The target is an archaeal CBS domain-containing protein.

Target sequence: MDLKPHNLQQFGQIKVGEIMIQDPLYITPNEKISTTELLMLRKNIGGLPVVSSRDEKQLLGIITQRDIRLAKFAMSIESQTLVRDLMTSEPYVAKKTDTLKNILKKMFRFNIERLPVVNEQNQLVGLVLERNILDKLAEFLINE

Starting minibinder sequence: DRDDDDDDRRRRARRIMRAIMAFLGDLMRDVPPDQRPAQAARIARVVRRFLARYDNDRDDDDYYRR

Co-folded model of the target and the binder:
């Protein structure tokens, strides 16, 4: 017999704040792409939120390994190329109070695999990844 | 003896996989038709990662992509 619908509804009501990466790594727009790529490789991460400064942490964008690889393939990276030159500006965001169901809908609707989590002042407070939500779903169903 | 336990594990994994696919399929009803091939690829990634956990093959280099 298949799983009951109320179990999946219960999973969908979990809040982003409960599963988000707390205090995610981030970078600023003035950093060089070379430094950013090394950080991503060293920390085994595919993307970084871009914030205005370490003090203010206003969310400005997101930069990914895919963005960097595509720019290298197009021969559009030089030694002085900055994060601001390649980042996706004004990314979609999440709030800690969003539900996992609604975040997955947004991710599927807009073809997004990660969302920065921001507070009411647009400051970065977390990062939620589609893969972590789906891994959590699998764990939720296994443990039933 | 071990074959019975392996069969039970495989049956449970198939049930869980069907539930995951049903849940994700329900979410896809809100997705525009022109985006559905990309979403099917995402579902396939979920299936592959789930099966890798059950095979004890740990390809842990799952970098997040756009």
């Amino acid at each position: 017999m298949d799983l009951k619908p109320h179990n999946l509804q219960q999973f969908g009501q979990i809040k982003v704040g409960e599963i988000m990466i707390q205090d995610p790594l981030y970078i600023t727009p003035n950093e060089k792409i070379s430094t950013t790529e090394l950080l991503m490789l060293r920390k085994n991460i595919g993307g970084l939120p871009v914030v205005s400064s370490r003090d203010e942490k206003q969310l400005l964008g997101i930069i990914t390994q895919r963005d960097i690889r595509l720019a290298k393939f197009a021969m559009s990276i030089e030694s002085q190329t900055l994060v601001r030159d390649l980042m996706t500006s004004e990314p979609y965001v999440a709030k800690k109070t969003d539900t996992l169901k609604n975040i997955l809908k947004k991710m599927f609707r807009f073809n997004i695999e990660r969302l920065p989590v921001v507070n009411e002042q647009n400051q970065l407070v977390g990062l939620v990844l589609e893969r972590n939500i789906l891994d959590k779903l699998a764990e939720f169903l296994i443990n039933e | 003896d071990r074959d019975d336990d392996d069969d039970d594990r495989r049956r449970r994994a198939r049930r869980i996989m069907r539930a995951i696919m049903a849940f994700l399929g329900d979410l896809m009803r809100d997705v525009p038709p022109d985006q559905r091939p990309a979403q099917a690829a995402r579902i396939a990634r979920v299936v592959r990662r789930f099966l890798a956990r059950y095979d004890n093959d740990r390809d842990d280099d799952d970098y997040y992509r756009r």

All structures and binding effects described here are inferred by computation, and none has been measured.

## Variant 1

Is binding predicted to be preserved, improved, or reduced following I16P + L24H + R66K? Reduced. Neither this variant nor the starting design docks convincingly, so contacts cannot say why. Proline may disrupt the binder's first helix, and histidine makes it less hydrophobic. The starting design remains the current lead.

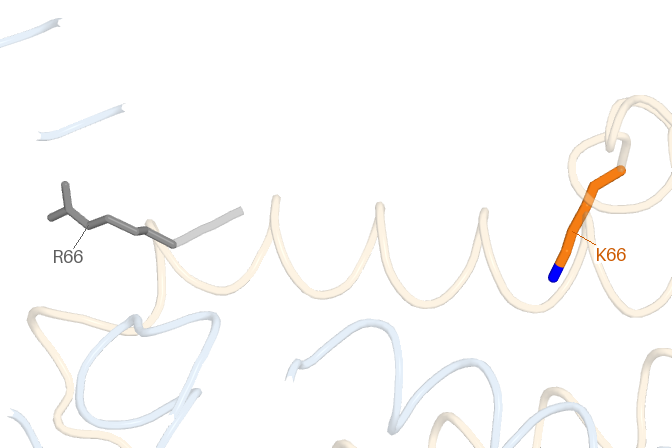
R66K, with no target residue near enough to draw; close-ups show the old side chain gray, the new one orange and target residues blue. The close-ups each come from a single predicted structure, whose polar contacts are dashed; the text follows the consensus of the predictions, so the two can differ.

## Variant 2

Is the R15A + R66K variant expected to hold onto the target as well as before? Yes, about as well, though it still has no reliable pose. Removing a charge from the first helix and exchanging one at the tail make little difference, and neither is kept.

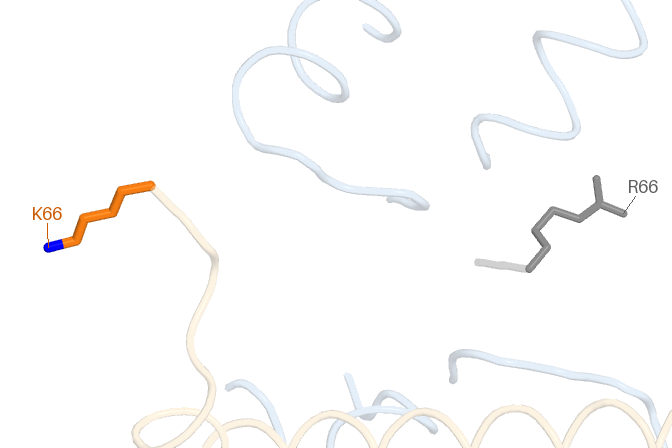
R66K, with no target residue close enough to appear.

## Variant 3

What is the computed verdict on Y64P + R66Y? Neutral. Both replacements lie at the binder's C-terminal end, where proline has little helix left to disrupt. The pose stays uncertain and the current lead stands.

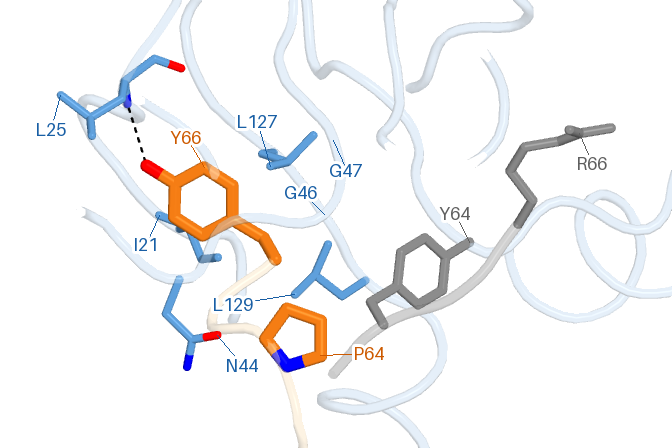
Y64P + R66Y, with target residues including N44, G46, L127 and L129.

## Variant 4

Is Y54Q + Y64D predicted to gain affinity? No, it is essentially unchanged. Two aromatic residues in the second helix become polar, but without a dependable pose their roles cannot be read. Neither replacement is adopted.

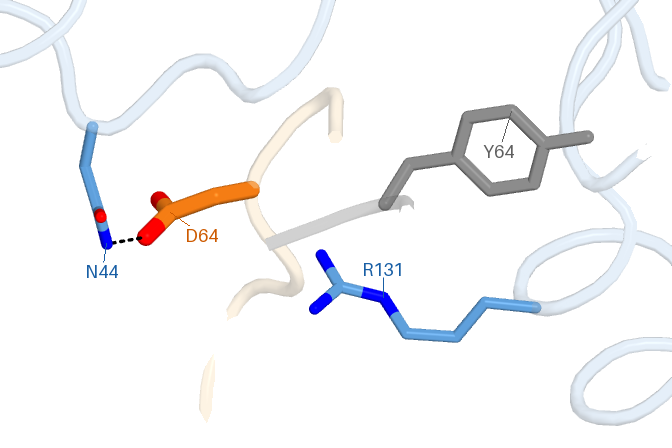
Y64D beside target N44 and R131.

## Variant 5

Is modelled binding worse or better with R15Q + R53L? Neither. Removing one positive charge from each helix leaves the binder's placement unresolved, and the starting design stays.

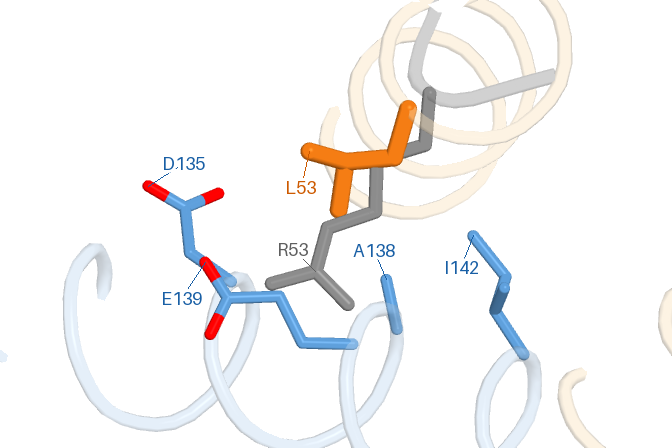
R53L near target D135, A138, E139 and I142.

## Variant 6

Is F23M + R49Q + Y64H expected to cost anything in binding? Yes, binding weakens. There are no trustworthy contacts to explain it. Earlier replacements at binder position 64 were tolerated, which casts more suspicion on losing the F23 ring or the R49 charge. The variant is dropped.

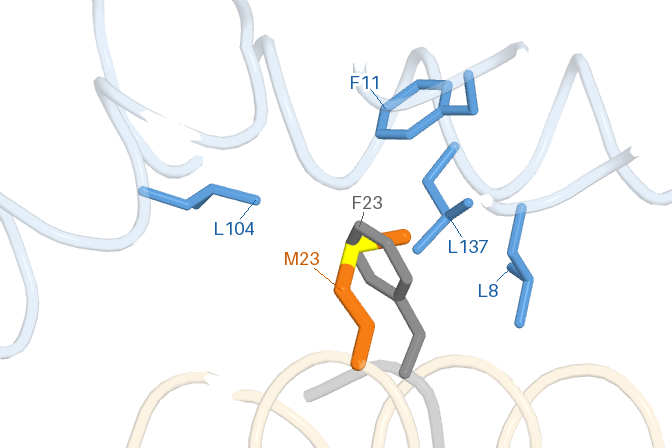
F23M among target L8, F11, L104 and L137.

## Variant 7

Does predicted binding hold, rise or fall following R15L + L27Q? It falls, and the pose remains unclear. Binder position 15 has already accepted alanine and glutamine, so the polar side chain at 27, also in the first helix, is the likelier cause. The starting design is retained.

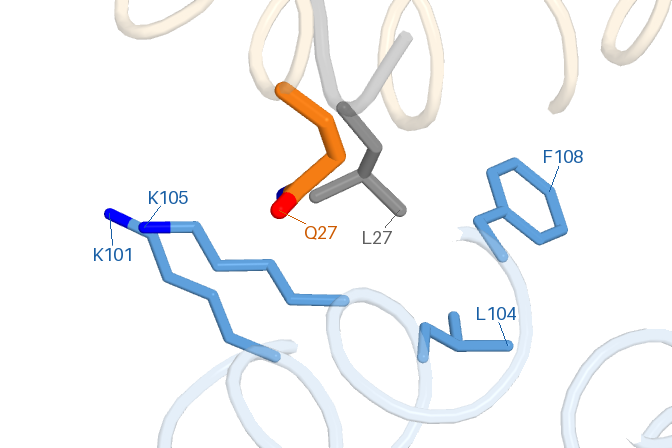
L27Q near target K101, L104, K105 and F108.

## Variant 8

Does the L27V + I43V variant grip the target as well as before in the model? Yes, and even better, with a credible pose where there was none. V27, in the first helix, rests against target L104, K105 and F108, while V43, in the second, just grazes F108.

Both side chains stay hydrophobic but lose a carbon, which may let the helices settle around the target's phenylalanine. Their separate effects are unknown. This variant becomes the current lead.

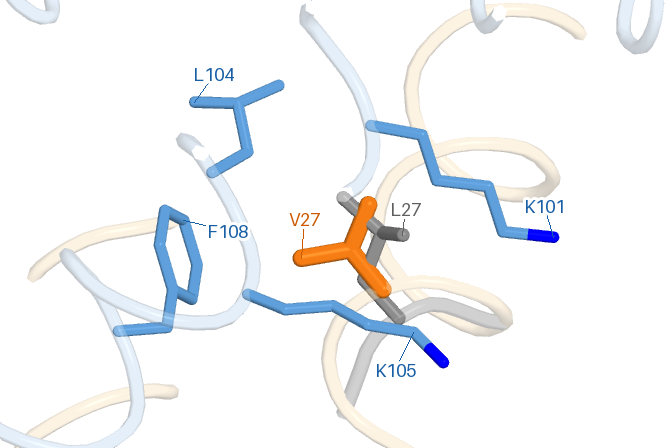
L27V facing target K101, L104, K105 and F108.

## Variant 9

What is the predicted verdict on V31L + R36L? Neutral. In the loop between the binder's helices, V31 lies against target F108, and the longer leucine also reaches R109. Position 36 has no lasting contact either way. Binder Q35 gains a hydrogen bond to the backbone of target R109, and I16 meets target I142, yet the additions bring no clear benefit. The current lead is unchanged.

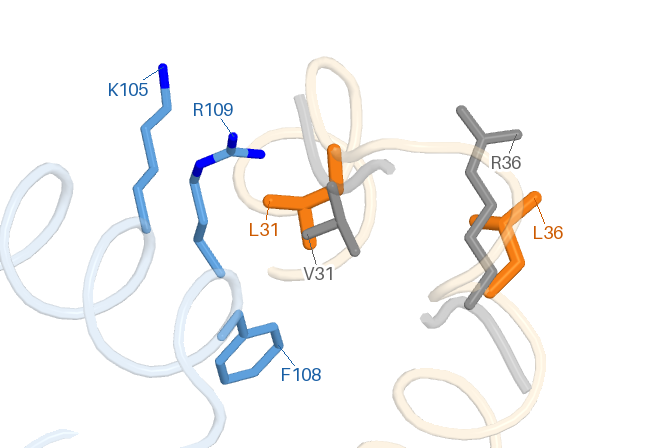
V31L + R36L, with target K105, F108 and R109.

## Variant 10

Does F23R + R65S raise computed affinity? No, it lowers it sharply, and the pose becomes unreliable. Binder F23, in the first helix, sits against target L8, F11, G12 and L104, whereas R65 only brushes the target. Putting a charge into that hydrophobic patch is the probable problem. Both replacements are discarded.

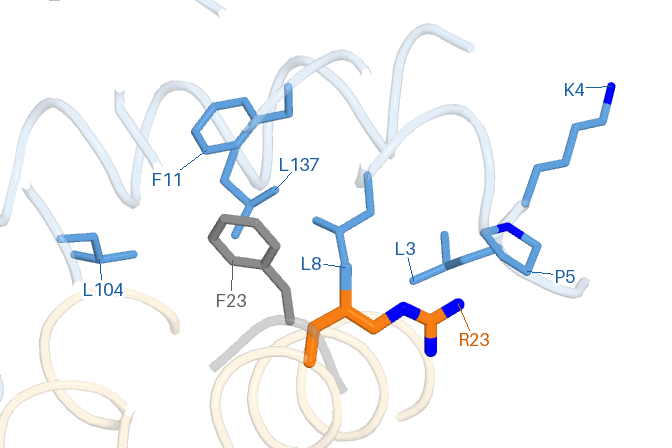
F23R among target residues including L8, F11, L104 and L137.

## Variant 11

Is binding predicted to be worse or better with F23Y + V46A? Better. Tyrosine keeps a ring against target L8 and F11, trading G12 and L104 for L137. In the second helix, A46 only skims target L134, which valine contacted more fully. Binder L24 now reaches L134, and I16 reaches target I142.

Binder D26 loses its salt bridge to target K101, but binder R29 also leaves the like charge of target K105. The gain may reflect better hydrophobic seating and less repulsion, with neither replacement isolated. Both enter the current lead.

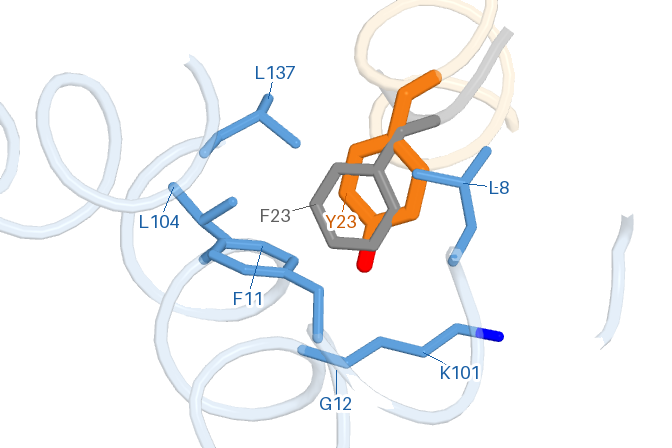
F23Y with target L8, F11, G12, K101, L104 and L137.

## Variant 12

Does Y23M + R65T carry a predicted cost in binding? Yes, a large one, and no dependable pose survives. Binder R65 has no stable contact to lose, while Y23 covers target L8, F11 and L137. Methionine is hydrophobic too, so this setback, like the earlier one involving F23M, suggests that the patch favors a flat, rigid ring. The current lead stays.

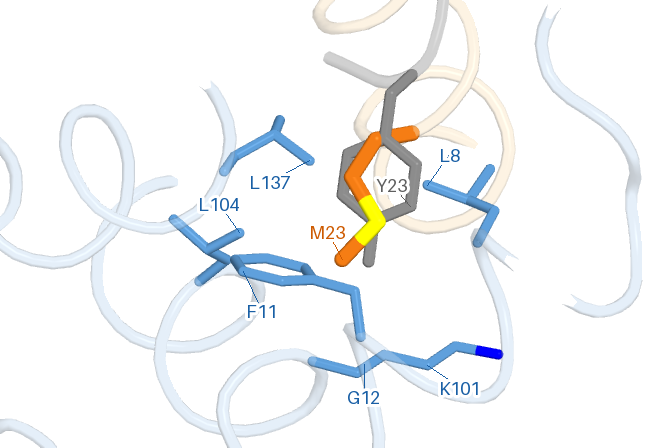
Y23M near target residues including L8, F11 and L137.

## Variant 13

Is modelled binding preserved, improved, or reduced following I16V + M28V? Greatly reduced, with the pose now in doubt. In the current lead, I16 contacts target L141 and I142, and M28 contacts target F108. Shortening both may loosen the first helix at two distant points, and valine is also a relatively poor helix former. Neither is kept.

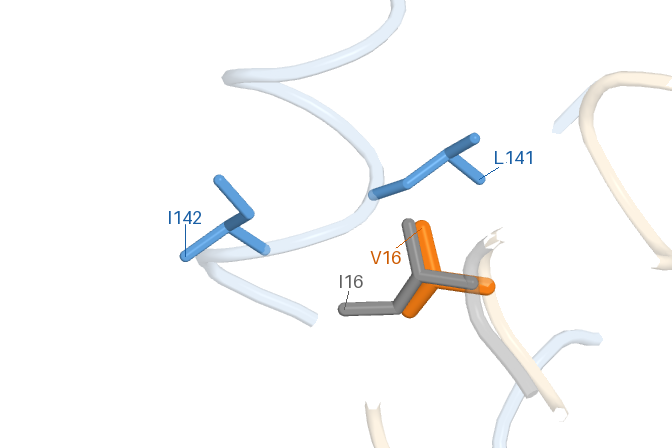
I16V beside target L141 and I142.

## Variant 14

Is the Y23D + F50L variant expected to hold on as well as before? No, far less well, and it cannot be placed with confidence. Aspartate replaces the ring on target L8, F11 and L137 with a short, charged group. Leucine removes another ring, in the second helix, from target A138 and I142. Either loss could be responsible, and the variant is set aside.

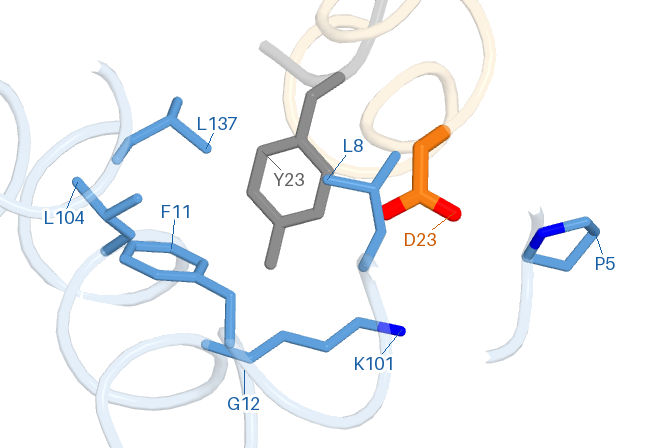
Y23D laid onto the earlier pose, near target L8, F11 and L137.

## Variant 15

What is the modelled verdict on R42Q + Y64F? Strongly detrimental, leaving no convincing pose. Binder R42, in the second helix, forms hydrogen bonds to target N111 and the backbone of M107 and I112, leans on F108, and makes a salt bridge with E130.

Glutamine is shorter and uncharged, so it probably cannot sustain this network. Binder Y64 has no persistent contact, making it the less likely cause. The current lead stands.

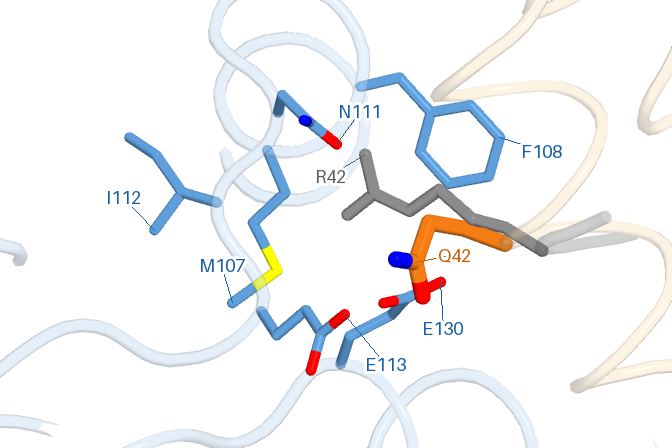
R42Q laid onto the earlier pose, with target M107, F108, N111, I112, E113 and E130.

## Variant 16

Is V27A + Y64L + R65Q predicted to gain affinity? Yes, it improves, and the pose shifts. Of valine's contacts with target L104, K105 and F108, A27 keeps only K105. The previously detached positions 64 and 65 now reach the target: L64 grazes N44 and R131, and the Q65 backbone hydrogen-bonds to R131.

Binder D26 gains a salt bridge to target K105, and R15 and Y23 add contacts with target M1 and K101, while L24 leaves target L134. A smaller residue at 27 may permit this reseating, though the tail could contribute. All three replacements carry forward.

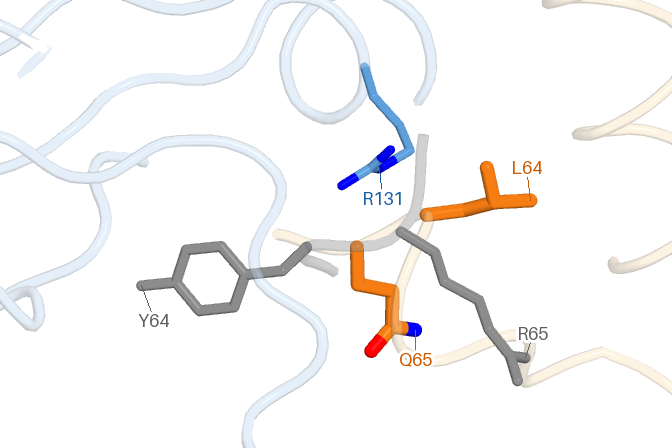
Y64L + R65Q beside target R131.

## Variant 17

Is computed binding worse or better with A19E + D30E? Much better. Both lie in the first helix. E19 keeps alanine's contact with target L141, loses L3, and sits near the like-charged E144. E30 gives up aspartate's salt bridge with target R109 and instead lies along K105 and R109.

Charge pairing therefore does not explain the gain. Closer packing might: binder I20 now meets target A138, and A27 and V31 both meet target F108, although some other contacts lapse. Glutamate also favors a helix more than aspartate does. The pair joins the current lead.

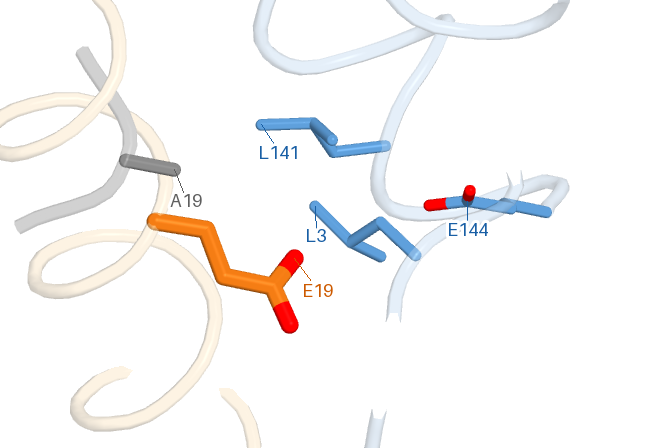
A19E near target L3, L141 and E144.

## Variant 18

Is A27V + V31L + R66E expected to cost anything in binding? Yes, a great deal. V27 adds target L104 to alanine's contacts, and L31 adds target K105 and R109 to valine's. Position 66 stays unengaged. But the pose shifts, and binder I20 and Y23 lose target A138 and L137, respectively.

Valine at 27 and leucine at 31 were tolerated together in an earlier background. Here their bulk may pry the first helix out of its newer position, though an effect of R66E cannot be excluded. The variant is dropped.

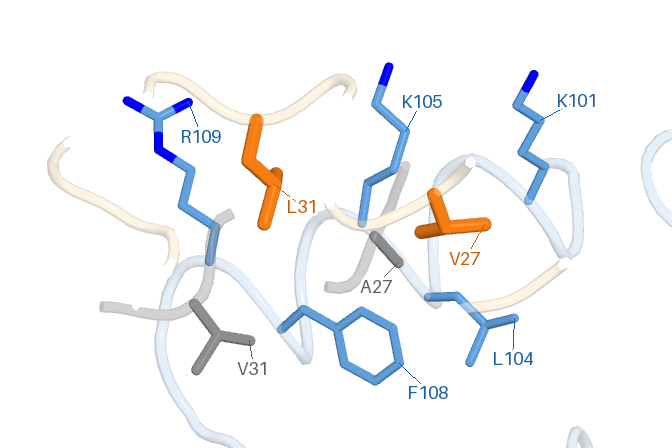
A27V + V31L facing target K101, L104, K105, F108 and R109.

## Variant 19

Does predicted binding hold, rise or fall following M28V + F50W? It falls steeply. V28 no longer reaches target F108. W50 keeps target D135 and A138, exchanges E139 for L134, and hydrogen-bonds to D135, but the pose moves and binder A27 loses target K105 and F108.

M28V has now appeared in two large setbacks, which suggests that methionine's reach matters, although the bulkier tryptophan may also displace the binder. Neither is adopted.

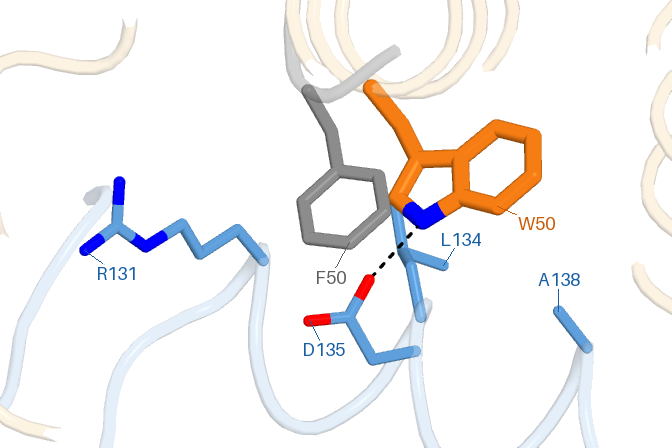
F50W with target R131, L134, D135 and A138.

## What the predictions favor

The best design overall is variant 17, with a confidently modelled interface and far better predicted binding than the start. It carries A19E + F23Y + L27A + D30E + I43V + V46A + Y64L + R65Q.

Final sequence: DRDDDDDDRRRRARRIMREIMAYLGDAMREVPPDQRPAQAARVARAVRRFLARYDNDRDDDDYLQR

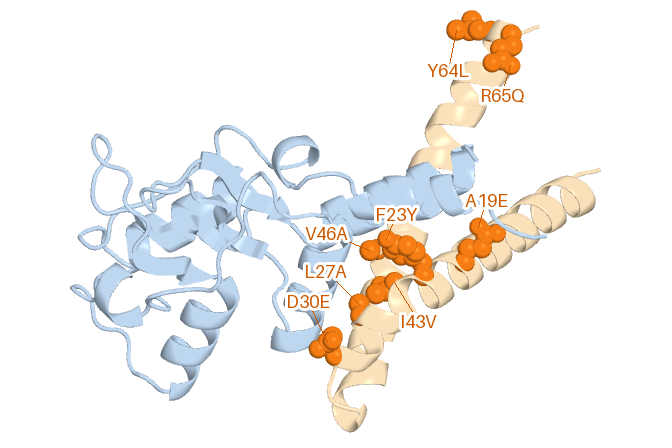
The final complex, with the target pale blue, the binder pale orange and side chains that differ from the start as orange spheres.

The predictions favor a largely hydrophobic face spread over two binder helices, though every replacement was tested alongside others. In the first helix, they favor an aromatic ring at 23 against target L8, F11 and L137, and isoleucines at 16 and 20 along the target's L137 to I142 stretch. Target F108 is surrounded by binder L24, a small A27, a long M28, V31 and Q39. Glutamates at 19 and 30 lie against target L141 and K105/R109, respectively.

In the second helix, compact V43 and A46 suit target L134, while F50 and Y54 cover target A138 and I142. Positive side chains meet the acidic spots: binder R42 pairs with target E113 and E130, and binder R53 with target D135. The tail makes no steady contact in the final model.

The predictions argue against charged or flexible residues at binder position 23, losing the arginine at 42 and shortening 28, and less directly against shortening 16 or resizing the F50 ring. They also disfavor adding bulk at 27 and 31 once the helix is seated, since extra local contacts can come at the expense of the fit further along.